Antibody Fv variants against a Sphingomonadaceae formate dehydrogenase

The target was a formate dehydrogenase sequence from Sphingomonadaceae, possibly a single domain of the protein. The binding site lay mostly on helices, with contributions from a short loop and the C-terminal tail.

Target sequence: MSDHAMMSTDERLAYMAEHILRNFATRGEDEAIEATAEHIGLYWDPSMKARATAMADEPGVPLSEAARAVFRRLGEEQPLT

Starting Fv: VH: QVQLQESGPGLVKPSETLSLTCTVSGFSVSRYNSHWVRQAPGKGLEWLGVINRKGQTLYNTPFTSRLTISVDTSKNQFSLKLSSVTAADTAVYYCARQYNNPFDHWGQGTLVTVSS VL: EIVLTQSPDFQSVTPKEKVTITCRASQSVYLVLHWYQQKPDQSPKLLIKHASILQSGIPSRFSGSGSGTDFTLTINSLEAEDAATYYCQQSYSKPITFGQGTKLEIK

Structure prediction before any mutation:
């Protein structure tokens, strides 16, 4: 997307994950990834979580390595009650 | 190379306990969720349960009283015990690794026959 | 429990034809639906993940589409080696469930 005023859904999800990662940055990278995945698991809508999990495996999606690790973790660690 | 291999007795008597081990290589069992799936002859796939990276288990509802899944990280193995078996438990049993949500690698499967 | 219903149960197909297999979920699984191929006496093999993402090493004639409750696996030019049983799987909600399978044979 060349127009920053019109973010796609994927760009918004990536942007939100980066913001959450920064909120946990003082924990160190590995623990920030874990905390971010836990936060997303608890608070994001099911459609957002499903898309985020798919984004981790989709070729060409612009994600930082940390955000990609968050989304990979998300699809595997969700407990269901 | 990611690889999973089931092992255990192929014949089990009714009312006894079915016991299988999945030996994995190319990855650490402690870093992925590990699943058991079975398939009765000529039938479809049935999910049995999971042991996650933290050692927590969840079993499919019909099996909650009979199924135990466990892990031995020092041997890079996880195991299945199914108690009080009947002929309905005759199936090919698969172990599988979960990666990014689907099961990306499966063992070859082992047939277990429950017969008197 | 989320029930997945595949259609058809069985299909005999001419090589090079387009094949479409459907999977309907009893409630929304969003995108969290995967497709597996199982040849006789073999374990399942992952083909498509997250409704539409091709697994590494799978030929491009395979594709997937859908979201929510209605999903489709397509083989755009069937080859003889594609004779197999195909399963959809949801892993959105536990218990994890599979469709009943669709068996494809070559005419």

Binder residues carry H: or L: for the heavy or light chain, target residues have no prefix, and numbering is sequential along each chain. All structures and outcomes were computed, and none was confirmed by experiment. Each trial was made from, and compared with, the current lead, initially the starting Fv.

Trial 1 put tyrosine in place of H:Asn100 in CDR-H3 and was predicted to leave the binder far less able to bind. The asparagine had hydrogen-bonded to Asp57, rested against Arg72 and bonded to Glu76 through its backbone. The variant could not be placed reliably, so the ring may have been too large for this polar spot.

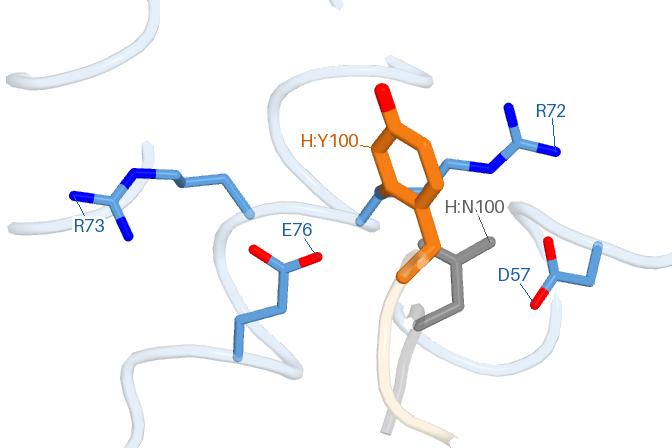
Tyrosine (orange) in place of H:Asn100 (gray), with target residues Asp57, Arg72, Arg73 and Glu76 in blue. Throughout, dashed lines are the polar contacts of just the one model drawn; some don't hold up in repeat predictions, and the text doesn't count them.

In trial 2, with glycine in place of L:Tyr30 in CDR-L1, the modelled grip was far looser. The tyrosine had covered Pro46 and Ser47. No dependable complex emerged, plausibly because glycine offers no side chain to cover them and makes a loop more flexible.

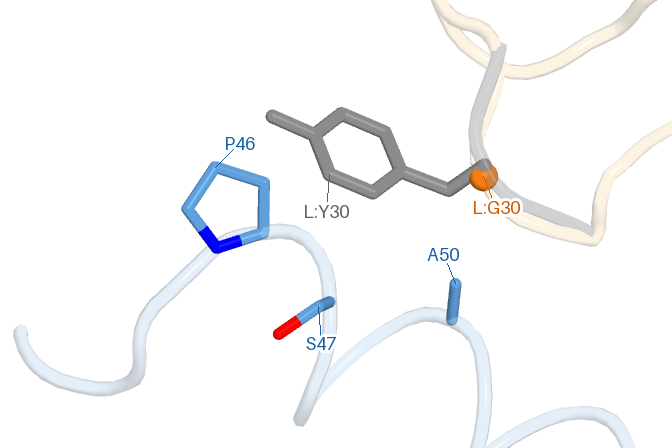
Glycine in place of L:Tyr30, overlaid on the earlier pose beside Pro46, Ser47 and Ala50.

Trial 3 used phenylalanine in place of L:Tyr30, and predicted affinity stayed about level. The ring still lay against Pro46 and Ser47 and also reached Ala50, while L:Tyr92 picked up Leu80 and Thr81. This suggested that the ring mattered more than its hydroxyl. Tyrosine was retained.

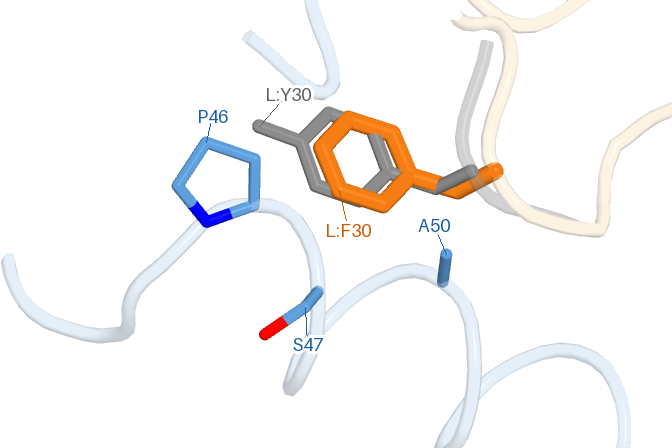
Phenylalanine in place of L:Tyr30, with Pro46, Ser47 and Ala50.

Trial 4, tryptophan in place of L:Ile53 in CDR-L2, was expected to weaken binding. Isoleucine had fitted against Ala54 and Glu58. The variant's position was uncertain, but a bulky indole may have needed more room than this surface allowed.

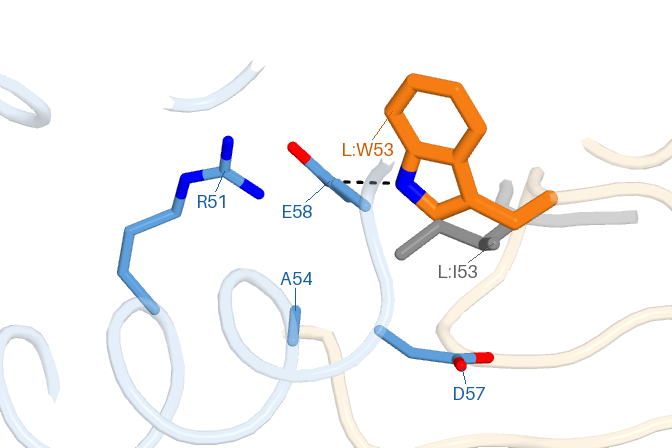
Tryptophan in place of L:Ile53, with Arg51, Ala54, Asp57 and Glu58.

Trial 5 combined tyrosine in place of H:Gln98, glutamine in place of L:His50 and phenylalanine in place of L:Lys94, and the computed grip was much looser. In the current lead, H:Gln98 grazed Gly75 and Glu76, L:His50 sat against Thr53 and Ala54, and L:Lys94 met Leu80. The variant gave no trustworthy structure, and the loss could not be assigned to one substitution.

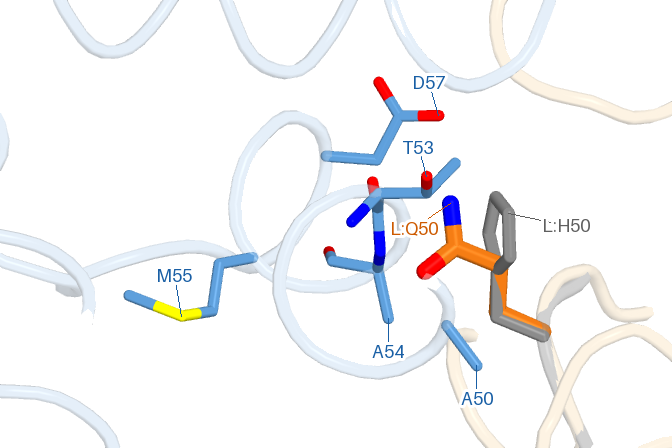
Glutamine in place of L:His50, overlaid on the earlier pose near Ala50, Thr53, Ala54 and Asp57.

Trial 6 put tyrosine in place of H:Arg53, aspartate in place of L:Tyr30 and phenylalanine in place of L:Tyr92. Predicted affinity fell sharply, and the binding arrangement was unresolved. The arginine had formed salt bridges with Glu34 and Glu77, despite the like charge of nearby Arg73, and both tyrosines had touched Pro46. Losing the salt bridges or the ring at L:30 could each have contributed.

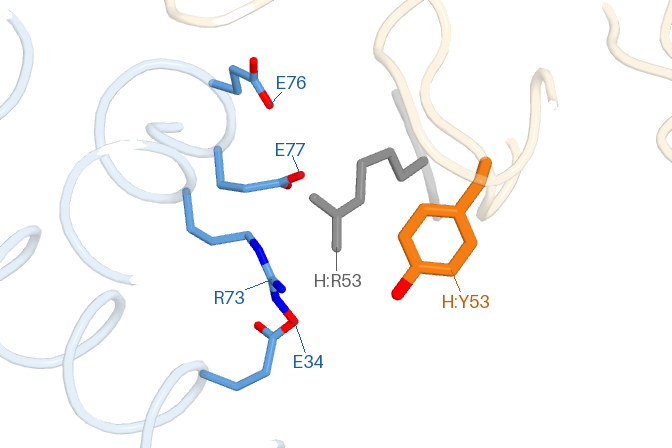
Tyrosine in place of H:Arg53, overlaid on the earlier pose with Glu34, Arg73, Glu76 and Glu77.

Trial 7 tested tyrosine in place of H:Gln98 alone and was predicted to leave the binder better able to bind. Like the glutamine, this CDR-H3 tyrosine only brushed Gly75 and Glu76, although L:Leu31 gained contact with Ala50. The contacts did little to explain the improvement. The variant became the current lead.

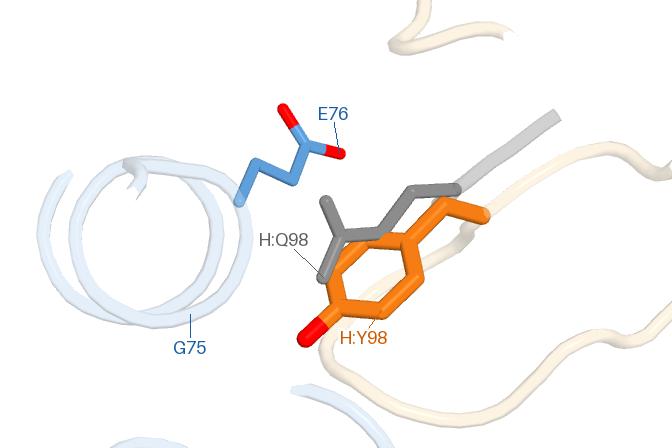
Tyrosine in place of H:Gln98, with Gly75 and Glu76.

In trial 8, asparagine in place of L:Lys94 in CDR-L3 tightened the modelled grip and was carried forward. The lysine lay against Pro79 in the current lead, and asparagine did the same. A neutral residue may have suited this part of the tail better, but the contacts showed no clear cause.

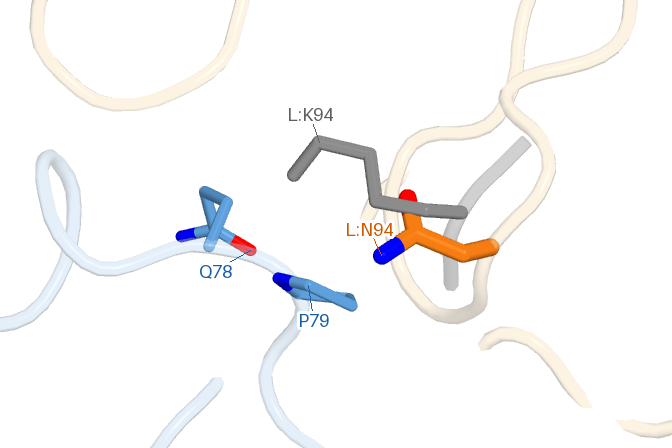
Asparagine in place of L:Lys94, with Gln78 and Pro79.

Trial 9 put threonine in place of L:Tyr30, and predicted affinity went down. Threonine kept the contact with Pro46 but lost Ser47. Taken with the glycine and phenylalanine results, this implied that the patch needed the breadth of an aromatic ring, a common partner for proline.

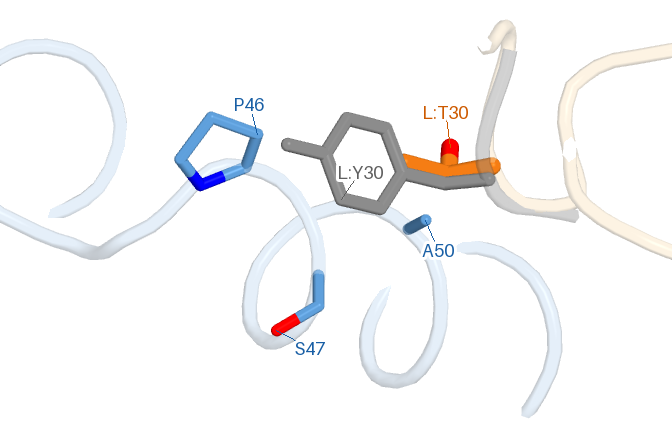
Threonine in place of L:Tyr30, with Pro46, Ser47 and Ala50.

Trial 10, tyrosine in place of L:Asn94, was expected to leave the binder about as able to bind as before. The ring kept Pro79 and added Gln78, so touching more of the tail brought no evident benefit here. Asparagine stayed in the current lead.

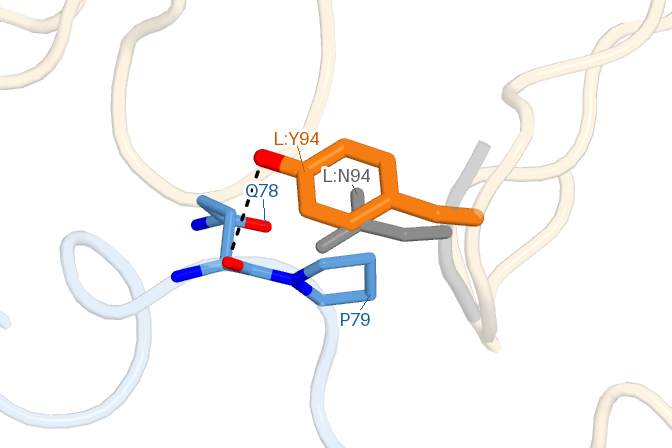
Tyrosine in place of L:Asn94, with Gln78 and Pro79.

Trial 11 combined glutamate in place of H:Tyr32, phenylalanine in place of H:Asn100 and valine in place of L:Tyr92. The computed grip was far looser, with no reliable placement. H:Tyr32 had only skimmed Glu76, but H:Asn100 had hydrogen-bonded to Asp57 and the Thr53 backbone. L:Tyr92 had contacted Pro46 and Thr81 and shared a backbone hydrogen bond with Leu80. A ring at H:100 echoed trial 1, though the other substitutions may also have hurt.

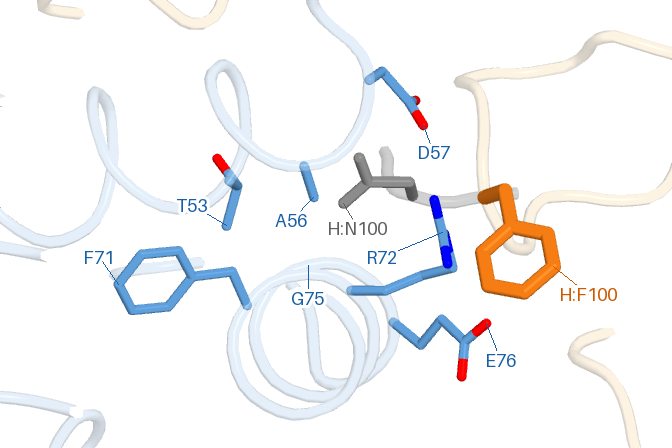
Phenylalanine in place of H:Asn100, overlaid on the earlier pose near Thr53, Asp57, Arg72 and Glu76.

Trial 12 put tyrosine in place of L:Ser52 in CDR-L2, and predicted affinity rose. Serine had made no consistent contact. Tyrosine hydrogen-bonded to Arg51 and Glu58 and lay against the latter, while neighbouring L:Ile53 gained Asp57. The longer side chain apparently carried a hydroxyl to charged groups that serine could not reach. This variant became the current lead.

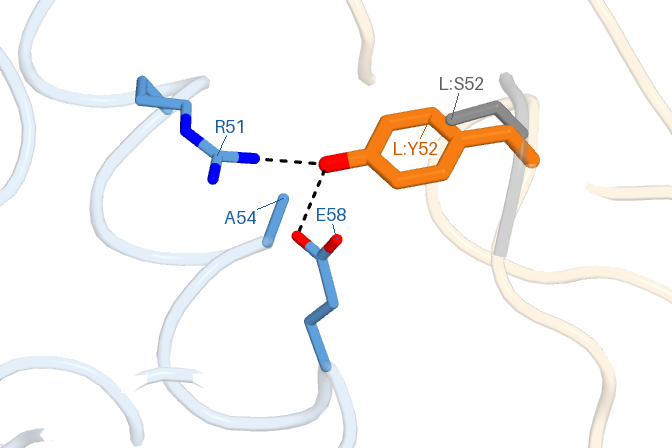
Tyrosine in place of L:Ser52, with Arg51, Ala54 and Glu58.

Trial 13 introduced threonine in place of H:Asn52, methionine in place of H:Asn101 and tryptophan in place of L:Ile96. The set was predicted to improve binding and was carried forward. Methionine gave up the asparagine's side-chain hydrogen bond to Gly75, kept the backbone one, and spread across Thr53, Gly75 and Leu80. Tryptophan added Pro79 to the isoleucine's contact with Gln78, and threonine came lightly against Gln78 from a previously unengaged position. Elsewhere, L:Tyr92 gained packing with Leu80 and L:Asn94 lost Pro79. Broader nonpolar coverage of the tail was a plausible cause, but no substitution was tested alone.

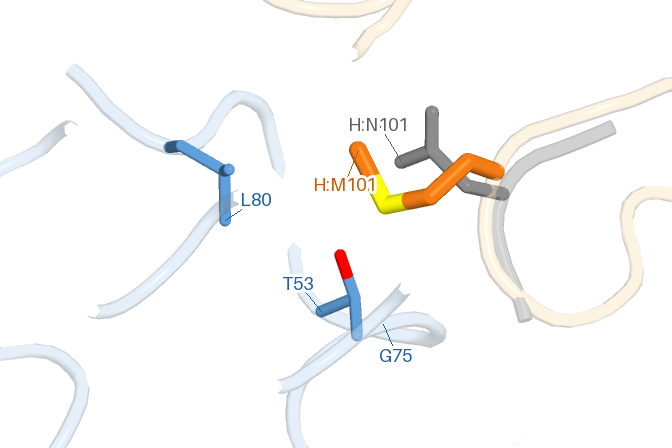
Methionine in place of H:Asn101, with Thr53, Gly75 and Leu80.

Trial 14 put tyrosine in place of H:Arg53, phenylalanine in place of H:Tyr98 and aspartate in place of L:Tyr52, and the modelled grip loosened greatly. In the current lead, H:Arg53 formed a salt bridge with Glu34, H:Tyr98 leaned on Glu76, and L:Tyr52 bonded to Arg51 and Glu58. The variant had no well-defined position, and this trial could not separate the effects.

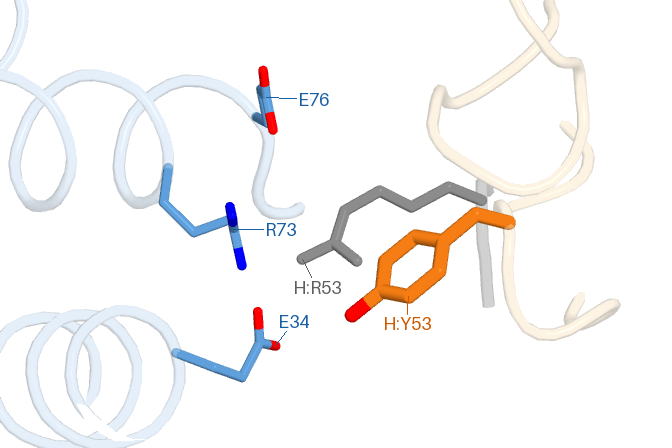
Tyrosine in place of H:Arg53, overlaid on the earlier pose with Glu34, Arg73 and Glu76.

In trial 15, serine in place of H:Thr52 left predicted affinity essentially flat. A glancing contact with Gln78 gave way to one with Leu80, and H:Met101 lost its backbone hydrogen bond to Gly75. Neither that bond nor the threonine methyl seemed critical. Threonine was retained.

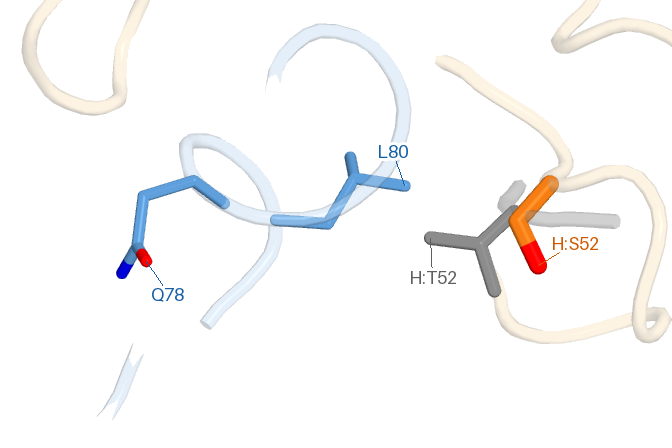
Serine in place of H:Thr52, with Gln78 and Leu80.

Trial 16 tested aspartate in place of L:Tyr52 alone and was predicted to leave the binder far less able to bind, with no credible complex. Aspartate was probably too short to reproduce the tyrosine's bonds to Arg51 and Glu58, and its charge may have repelled Glu58. This substitution could by itself have accounted for trial 14, though that did not clear the other two.

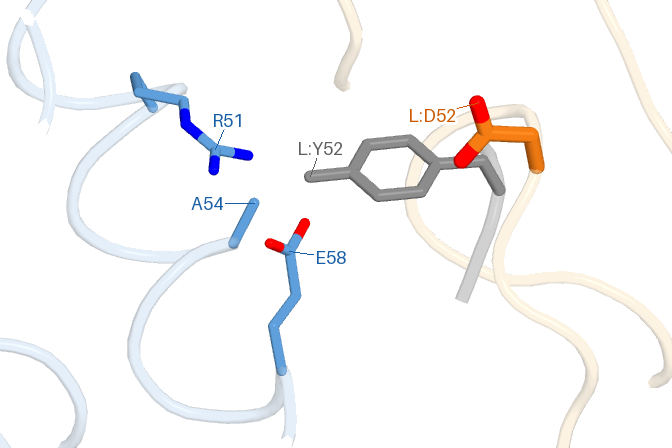
Aspartate in place of L:Tyr52, with Arg51, Ala54 and Glu58.

Trial 17 combined asparagine in place of H:Arg31, tyrosine in place of H:Val50 and glutamine in place of H:Tyr98. The computed grip was tighter, and all were kept. Neither H:31 nor H:50 engaged the target steadily before or after. The restored glutamine exchanged the tyrosine's contact with Glu76 for a hydrogen bond to the Gly75 backbone, while the backbone bonds from H:Met101 to Gly75 and from L:Tyr92 to Leu80 disappeared. These mixed changes did not explain the gain. Given trial 7, either the preference at H:98 depended on its surroundings or the other substitutions acted indirectly.

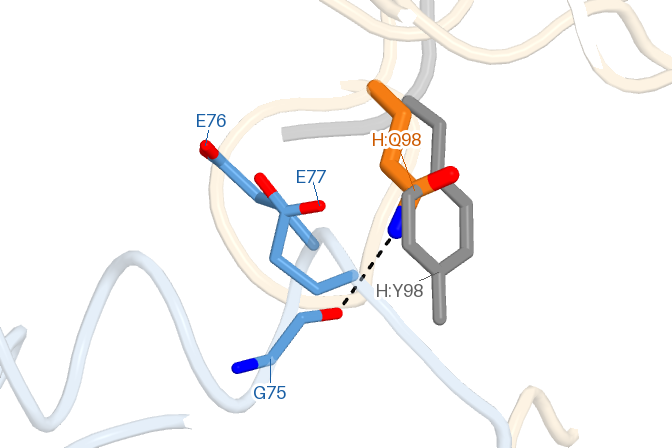
Glutamine in place of H:Tyr98, with Gly75, Glu76 and Glu77.

The trial 17 variant was the best overall, with a confidently modelled interface and far better predicted binding than the starting Fv. It differed from the start by H:Asn31, H:Tyr50, H:Thr52, H:Met101, L:Tyr52, L:Asn94 and L:Trp96.

Final Fv: VH: QVQLQESGPGLVKPSETLSLTCTVSGFSVSNYNSHWVRQAPGKGLEWLGYITRKGQTLYNTPFTSRLTISVDTSKNQFSLKLSSVTAADTAVYYCARQYNMPFDHWGQGTLVTVSS VL: EIVLTQSPDFQSVTPKEKVTITCRASQSVYLVLHWYQQKPDQSPKLLIKHAYILQSGIPSRFSGSGSGTDFTLTINSLEAEDAATYYCQQSYSNPWTFGQGTKLEIK

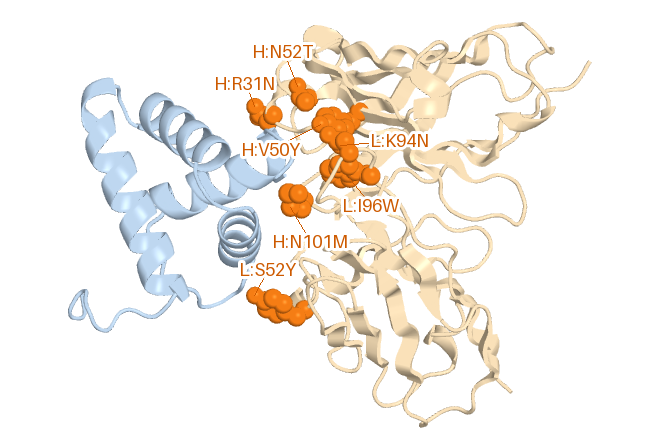
The final complex, with the target in pale blue, the binder in pale orange and side chains that differ from the start as orange spheres.

On the light chain, the predictions favored an aromatic ring at L:30 over Pro46, Ser47 and Ala50, and tyrosine at L:52 to reach Arg51 and Glu58. They also favored isoleucine over tryptophan at L:53 beside Ala54, and a neutral residue over lysine at L:94. The final interface further included a salt bridge from L:Lys49 to Asp57, L:His50 against Thr53 and Ala54, and L:Tyr92 between Pro46 and the tail, none of which was varied alone.

On the heavy chain, they favored a small hydrogen-bonding side chain at H:100 facing Asp57. The best design also presented the positive charges of H:Arg53 and H:Lys54 to Glu34 and Glu77, and carried large nonpolar side chains at H:101 and L:96, although none of these was tested in isolation. The choices to avoid, by the same predictions, were a ring at H:100, a small residue at L:30, a very bulky one at L:53 and aspartate at L:52.